The binder covers a largely hydrophobic surface on a VanZ family protein from Chitinibacteraceae. Helices rich in leucine, methionine and aromatic residues form most of this surface, with arginines toward one end and a loop at the other. All structures and effects on binding described here come from computation, and none has been measured.

Target sequence: MKHFANKPYLRLAFYLWMACIWIGSLIPLGPPSGNHGDKIEHFIGYAILAGLGQLIWQQPRRAWLLASLMGVAVEFAQACTTWRSFDLYDMLANAIGAAIGTTLAYLYLRRTQAT

Starting binder, 94 residues: PSLREYAAEMGRLAAEIARTGDPDAIREFAELLVEFKAAFDASDDPEDKRAALRHMLTALILAQAYIMLAPDLDDEELEEFDREFEEEFERELQ

The two are predicted to dock like this:
């Protein structure tokens, strides 16, 4: 599994996905979405980000913290641009998504190491 | 406590979380976040609200950068980053 940690493509995918989340969250360039769709996008987006972080660093706490703190920062940035209150539920959804993504990536790595 | 005082303490906690991952610091940050939300929604001062959000955003971006970069840094580089991080945080408070 050290090959995943040393692969520059995995780090590139992580950084590109992070940029996509920031851009997609702050710029209304995507297709029209309902309020329910926004919650699912938060969950899935941060799950993918945290999963990639776990594959790169193989440190579950670091992967979860990186994605969760980014989720808080994004919510504050959105509040700055729209002058609306930030949503603690969205932050919670981001953190839960990150926890699930981290766990799935951890289990994938454990399974491929074959014991 | 004012919105800026909440932001200052939460920013300090974010730096601690980024450096150590301390579960106690994470819990305290979450508790203050709930209190900050209540104070933020109760405030009528848009300038104060905007300043607090900007400060929190700056602190969280620095914390995120630290978490991403720390595994690739040696001990001397980490000490330098920690010093610069704390100096930037202190400047944001003033």
């Amino acid at each position: 599994m050290k090959h995943f940690a040393n692969k520059p493509y995995l780090r590139l995918a992580f950084y590109l996905w992070m940029a996509c989340i920031w851009i997609g969250s702050l710029i209304p360039l995507g297709p029209p979405s309902g309020n329910h769709g926004d919650k699912i996008e938060h969950f899935i987006g941060y799950a993918i980000l945290a999963g990639l972080g776990q594959l790169i660093w193989q440190q579950p706490r670091r992967a979860w913290l990186l994605a969760s703190l980014m989720g808080v920062a994004v919510e504050f940035a959105q509040a700055c641009t729209t002058w609306r209150s930030f949503d603690l539920y969205d932050m919670l959804a981001n953190a839960i998504g990150a926890a699930i993504g981290t766990t799935l990536a951890y289990l994938y790595l454990r399974r491929t190491q074959a014991t | 406590p004012s919105l800026r005082e909440y932001a200052a303490e939460m920013g300090r906690l974010a730096a601690e979380i980024a450096r150590t991952g301390d579960p106690d610091a994470i819990r305290e940050f979450a508790e203050l976040l709930v209190e900050f939300k209540a104070a933020f929604d109760a405030s009528d001062d848009p300038e104060d609200k905007r300043a607090a959000l900007r400060h929190m955003l700056t602190a969280l971006i620095l914390a995120q950068a630290y978490i991403m970069l720390a595994p690739d840094l040696d001990d001397e580089e980490l000490e330098e980053f920690d010093r610069e991080f704390e100096e930037e945080f202190e400047r944001e408070l003033q």

The binder's second and third helices supply most of the contacts. Each mutant is made from the parent sequence, meaning the best design so far, and compared with it. Substitutions always refer to the binder.

The prediction for F40M+R50W is essentially no change in binding. Phe40 lies against Ser85 and Phe86 of the target loop, whereas methionine keeps only Phe86. At binder position 50, tryptophan trades arginine's contact with target Trp83 for one with Cys80. The binder's Asp41 also loses its hydrogen bond to target Ser85, yet the parent and mutant remain about level.

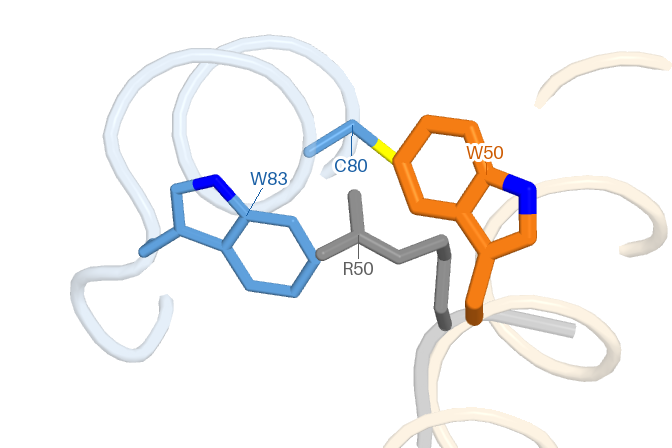
R50W beside target Cys80 and Trp83, with the old side chain in gray, the new one in orange and target residues in blue. In every panel, a dashed line is a polar contact in that particular model; the description keeps to bonds found in a majority of the models.

The P46Y+Q64Y mutant is predicted to bind about as strongly as the parent. Tyr46 only grazes target Trp83, against which proline rests. In the third helix, Tyr64 keeps glutamine's contact with target Met70, gives up Leu66, and both packs against and hydrogen-bonds to Trp22. These gains and losses may offset one another.

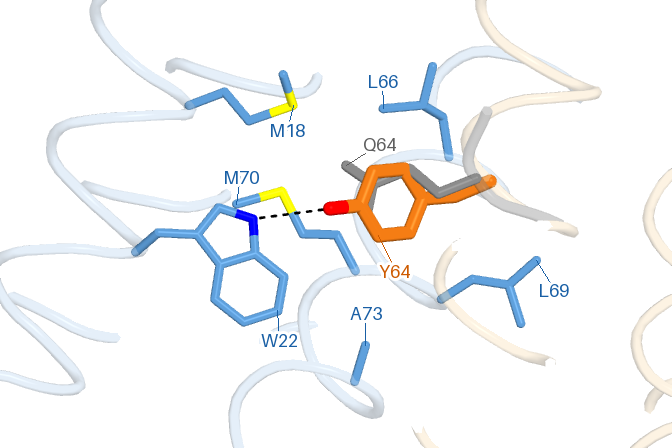
Q64Y among target residues including Trp22, Leu66 and Met70.

For modelled binding, P23W+D41L is neutral. Pro23, in the second helix, scarcely reaches target Arg61, while tryptophan lies against both Arg61 and Trp64. Leu41 cannot form aspartate's hydrogen bond to target Ser85. This bond has now been lost twice without a net penalty, which suggests that it is dispensable.

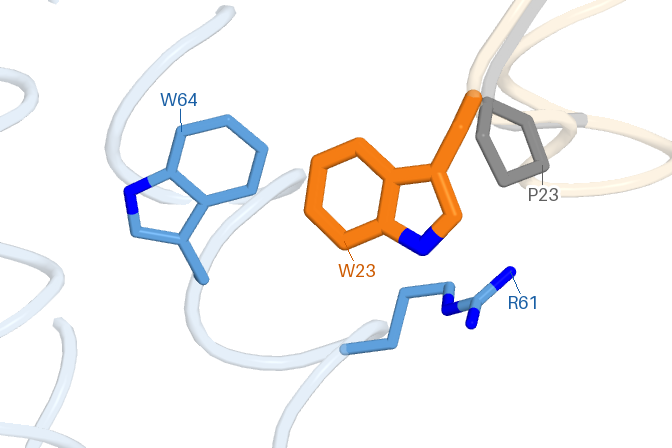
P23W beside target Arg61 and Trp64.

Predicted affinity after K37V+L60F+I67V+D72F is greatly reduced. No reliable arrangement of the complex emerges, so only the old contacts can guide us. Binder Lys37 hydrogen-bonds to the target loop, Asp72 forms a salt bridge with target Arg11, and Leu60 and Ile67 fit against the target's helices. Valine and phenylalanine cannot replace the polar interactions, but the loss cannot be assigned to any single substitution.

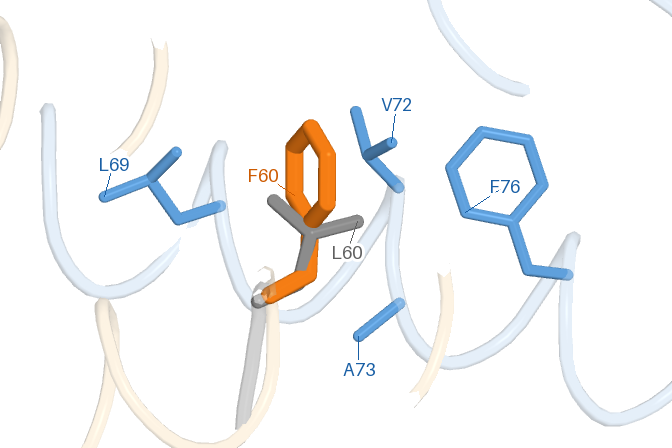
L60F with target Leu69, Val72, Ala73 and Phe76.

The computed effect of M56T+Q64I is favorable. Both positions lie in the third helix. Thr56 retains methionine's contact with target Phe76, and Ile64 adds target Leu69 to the Leu66 and Met70 contacts of glutamine. An aliphatic side chain plausibly suits this greasy patch better than an amide, which is costly to strip of water, although Thr56 may also contribute. This mutant becomes the parent sequence.

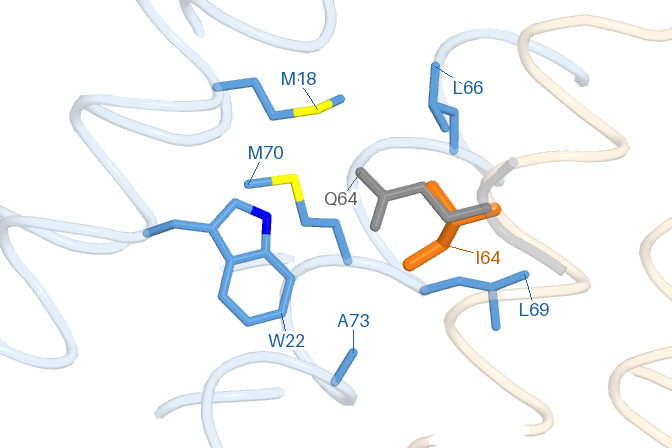
Q64I among target residues including Leu66, Leu69 and Met70.

With I26V+I61M installed, the binder is expected to be about equivalent to the parent. Shortening residue 26, in the second helix, shifts its contact from target Leu65 to Trp64. Met61 reaches target Trp22, where isoleucine has no lasting partner. Neither substitution is kept at this step.

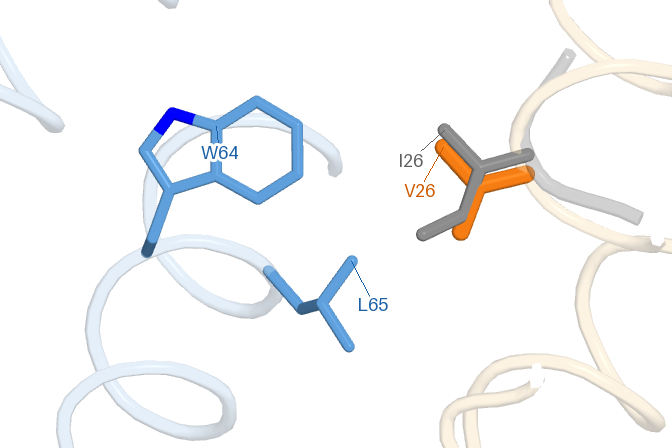
I26V beside target Trp64 and Leu65.

The prediction for I26V+L69I is a gain in binding. Val26 again moves from target Leu65 to Trp64, while binder residue 69 has no persistent target contact as either leucine or isoleucine. Elsewhere, binder Phe40 gains target Ser85, but Ile67 and Met68 lose target Leu65 and Phe14, respectively. These contacts do not explain the gain. Both substitutions enter the parent sequence.

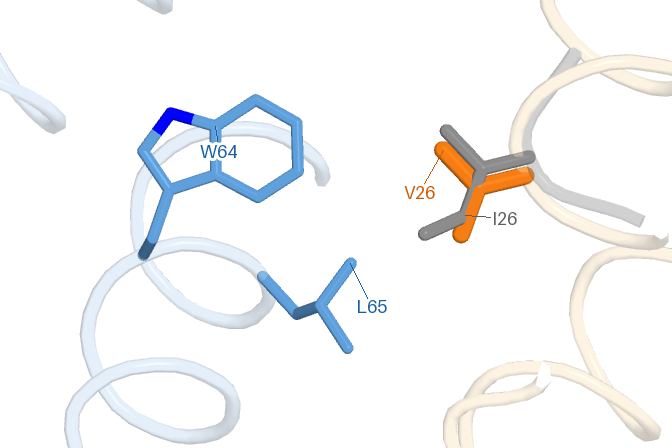
I26V with target Trp64 and Leu65.

The F40Y+D48E+A65G+I67L mutant is predicted to bind more strongly than the parent. Tyr40 preserves the aromatic packing on target Ser85 and Phe86, and binder positions 48 and 65 make no stable target contact before or after. Leu67 keeps isoleucine's contacts with target Arg62 and Leu66, including the backbone hydrogen bond to Arg62, and adds Leu65. Binder Leu60 gains target Leu69, while Ile64 loses Leu66. A better fit along the third helix is a possible cause, though no substitution is isolated. All four are carried forward.

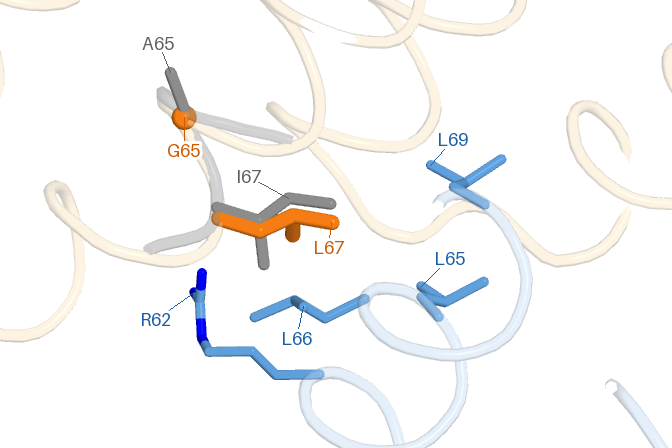
I67L and A65G near target Arg62, Leu65, Leu66 and Leu69.

For modelled binding, I61M+E87R is neutral. The flexible Met61 again extends to target Trp22. The charge reversal at position 87 lies in the binder's fourth helix, where neither side chain engages the target consistently.

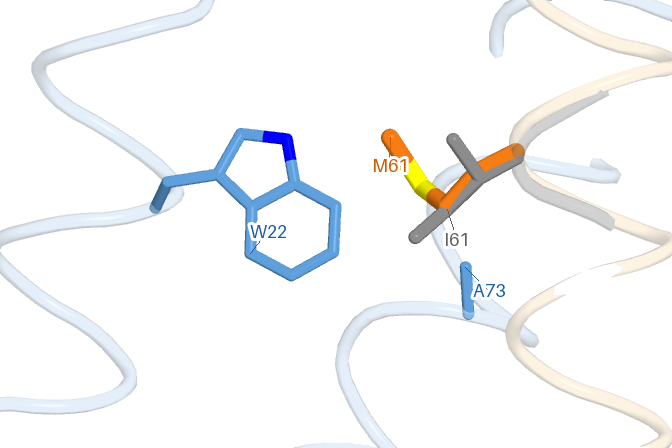
I61M near target Trp22 and Ala73.

Predicted affinity after I61M+D75P is essentially unchanged. Binder position 75, also in the fourth helix, has no regular target partner as aspartate or proline. Met61 meets target Trp22 as before. Since it gives no net gain with three different companions, this extra contact appears to be worth little.

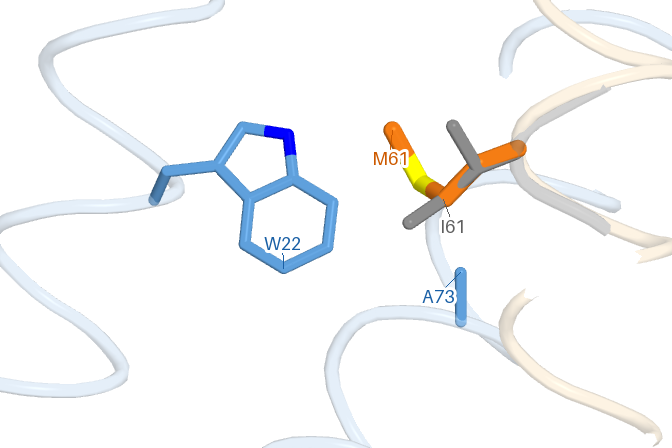
I61M with target Trp22 and Ala73.

The computed effect of P23T+L67S is negligible. Thr23 hydrogen-bonds to target Arg61, which proline only brushes. Ser67 gives up leucine's packing on target Arg62 and Leu65 but keeps Leu66 and the backbone hydrogen bond. New hydrogen bonds from binder Arg50 to the target Cys80 backbone and from Asp72 to target Trp57 may help compensate. Leucine is evidently not indispensable at position 67.

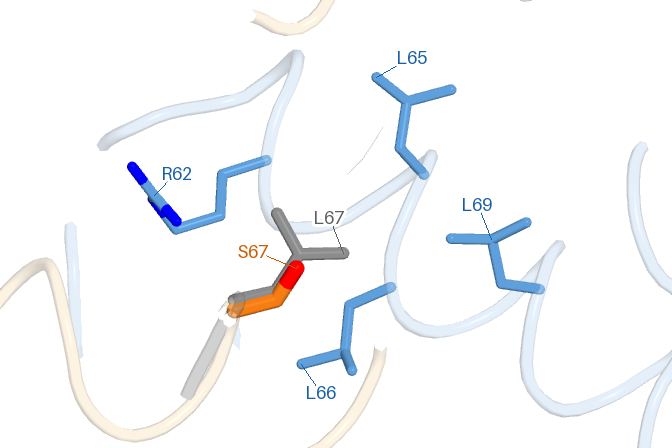
L67S near target Arg62, Leu65, Leu66 and Leu69.

With L33F+V34E installed, the binder is expected to be inferior to the parent. Phe33, in the second helix, keeps leucine's contacts with target Phe76, Leu88 and Met91 and adds Phe86. Glu34 loses valine's glancing contact with target Leu88. Meanwhile, binder Lys37 loses its hydrogen bond to the target Phe86 backbone, and Tyr40 parts from Ser85. The larger ring may disturb the fit against the loop, or the new charge may be unwelcome near nonpolar surface.

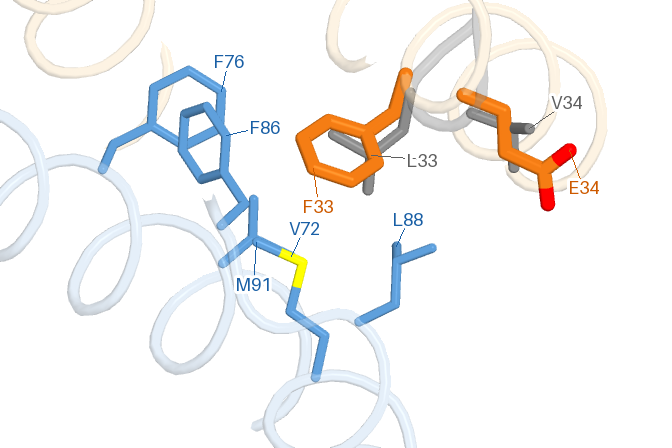
L33F and V34E near target Phe76, Phe86, Leu88 and Met91.

The prediction for I17M+F36Q+Y40W+D72L is a large loss of binding. Met17, in the first helix, still meets target Leu65, and Trp40 still meets Ser85 and Phe86. Gln36, however, keeps target Phe76 but loses Phe86, breaking up an aromatic cluster. Leu72 cannot form a salt bridge and hardly reaches target Arg11. Either loss could matter, and both mutants that replace Asp72 fare very poorly.

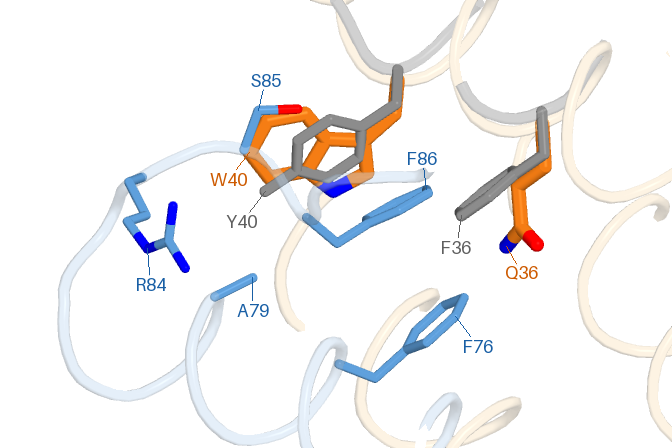
Y40W and F36Q near target Phe76, Ser85 and Phe86.

The F29I+P71Y mutant is predicted to bind more weakly than the parent. Ile29 loses the contact that phenylalanine makes from the second helix to target Val72. Tyr71 adds target Gln59 to proline's partners, Trp57 and Arg62, but the backbone hydrogen bond from binder Gly21 to target Arg61 disappears. A gap at position 29 or extra bulk at 71 could account for the decline.

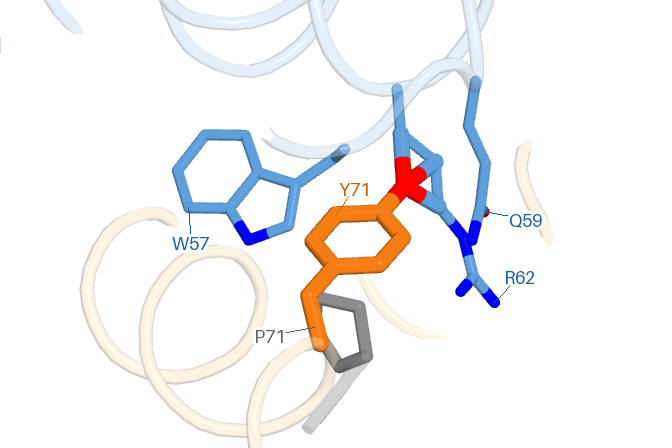
P71Y beside target Trp57, Gln59 and Arg62.

For modelled binding, K37M+Y66V is strongly detrimental. Met37 keeps lysine's packing on target Phe86 and Leu88 and adds Met91, but loses the hydrogen bonds to Ser85 and the Phe86 backbone. Binder Tyr40 and Asp41 also lose Ser85. Val66 gives up only tyrosine's faint contact with target Arg62, although it could also alter packing within the binder. Together with the earlier mutant containing K37V, this suggests that lysine's amino group anchors the loop.

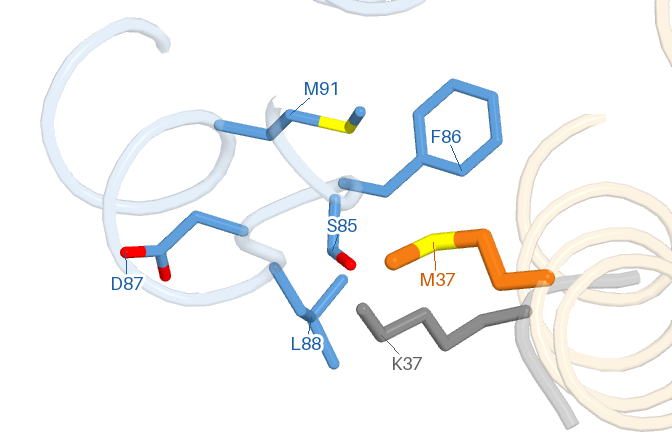
K37M near target Ser85, Phe86, Leu88 and Met91.

Predicted affinity after R50V+L53Y is reduced. The short Val50 nearly loses arginine's contact with target Trp83. Leu53 nestles among target Phe76, Ala79, Cys80 and Phe86, whereas tyrosine keeps only Phe76 and Cys80. Binder Leu60 also loses target Leu69 and Phe76. The rigid ring may fit this hollow poorly and displace the third helix, though Val50 may share the cost.

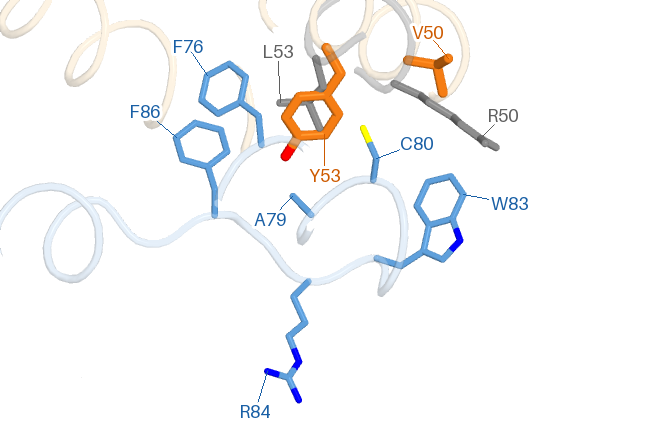
L53Y and R50V near target Phe76, Ala79, Cys80, Trp83 and Phe86.

The computed effect of R54Q+P71S is negligible. Binder residue 54 only skims target Cys80 in either form. Ser71 keeps target Trp57, loses proline's packing on Arg62 and gains a backbone hydrogen bond to Gln59. The backbone hydrogen bond to target Arg62 passes from binder Leu67 to Ala70, so this end of the interface seems able to rearrange at little cost.

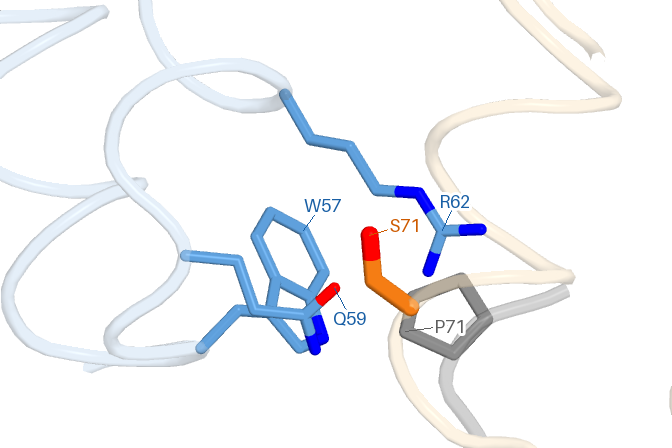
P71S beside target Trp57, Gln59 and Arg62.

The best design therefore carries I26V+F40Y+D48E+M56T+Q64I+A65G+I67L+L69I. It is predicted to bind far better than the starting binder, and its interface is modelled with confidence.

Final sequence: PSLREYAAEMGRLAAEIARTGDPDAVREFAELLVEFKAAYDASDDPEEKRAALRHTLTALILAIGYLMIAPDLDDEELEEFDREFEEEFERELQ

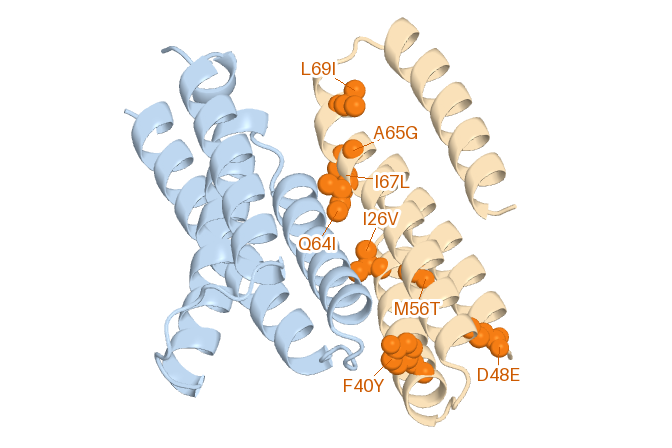
The final complex, with the target in pale blue, the binder in pale orange and side chains that differ from the start as orange spheres.

Against this target, the predictions favor a hydrophobic face secured by polar contacts at both ends. Binder Leu53, Leu57, Leu60, Ile64, Leu67 and Met68 lay aliphatic side chains along the target's helices. Binder Phe29 covers target Val72, while Leu33, Phe36 and Tyr40 gather around target Phe76 and the Phe86 loop. At the ends, the predictions favor keeping binder Lys37 for hydrogen bonds to that loop and Asp72 for the salt bridge to target Arg11.

They argue against nonpolar replacements for those two charged residues, larger aromatic rings at binder positions 33, 53 and 60, and removing the rings at 29 and 36. Each of these warnings is an inference from mutants with several substitutions. Added contacts at the margin, such as those with target Trp22, bring no net predicted gain, so a good fit across the existing face appears to matter more than extending it.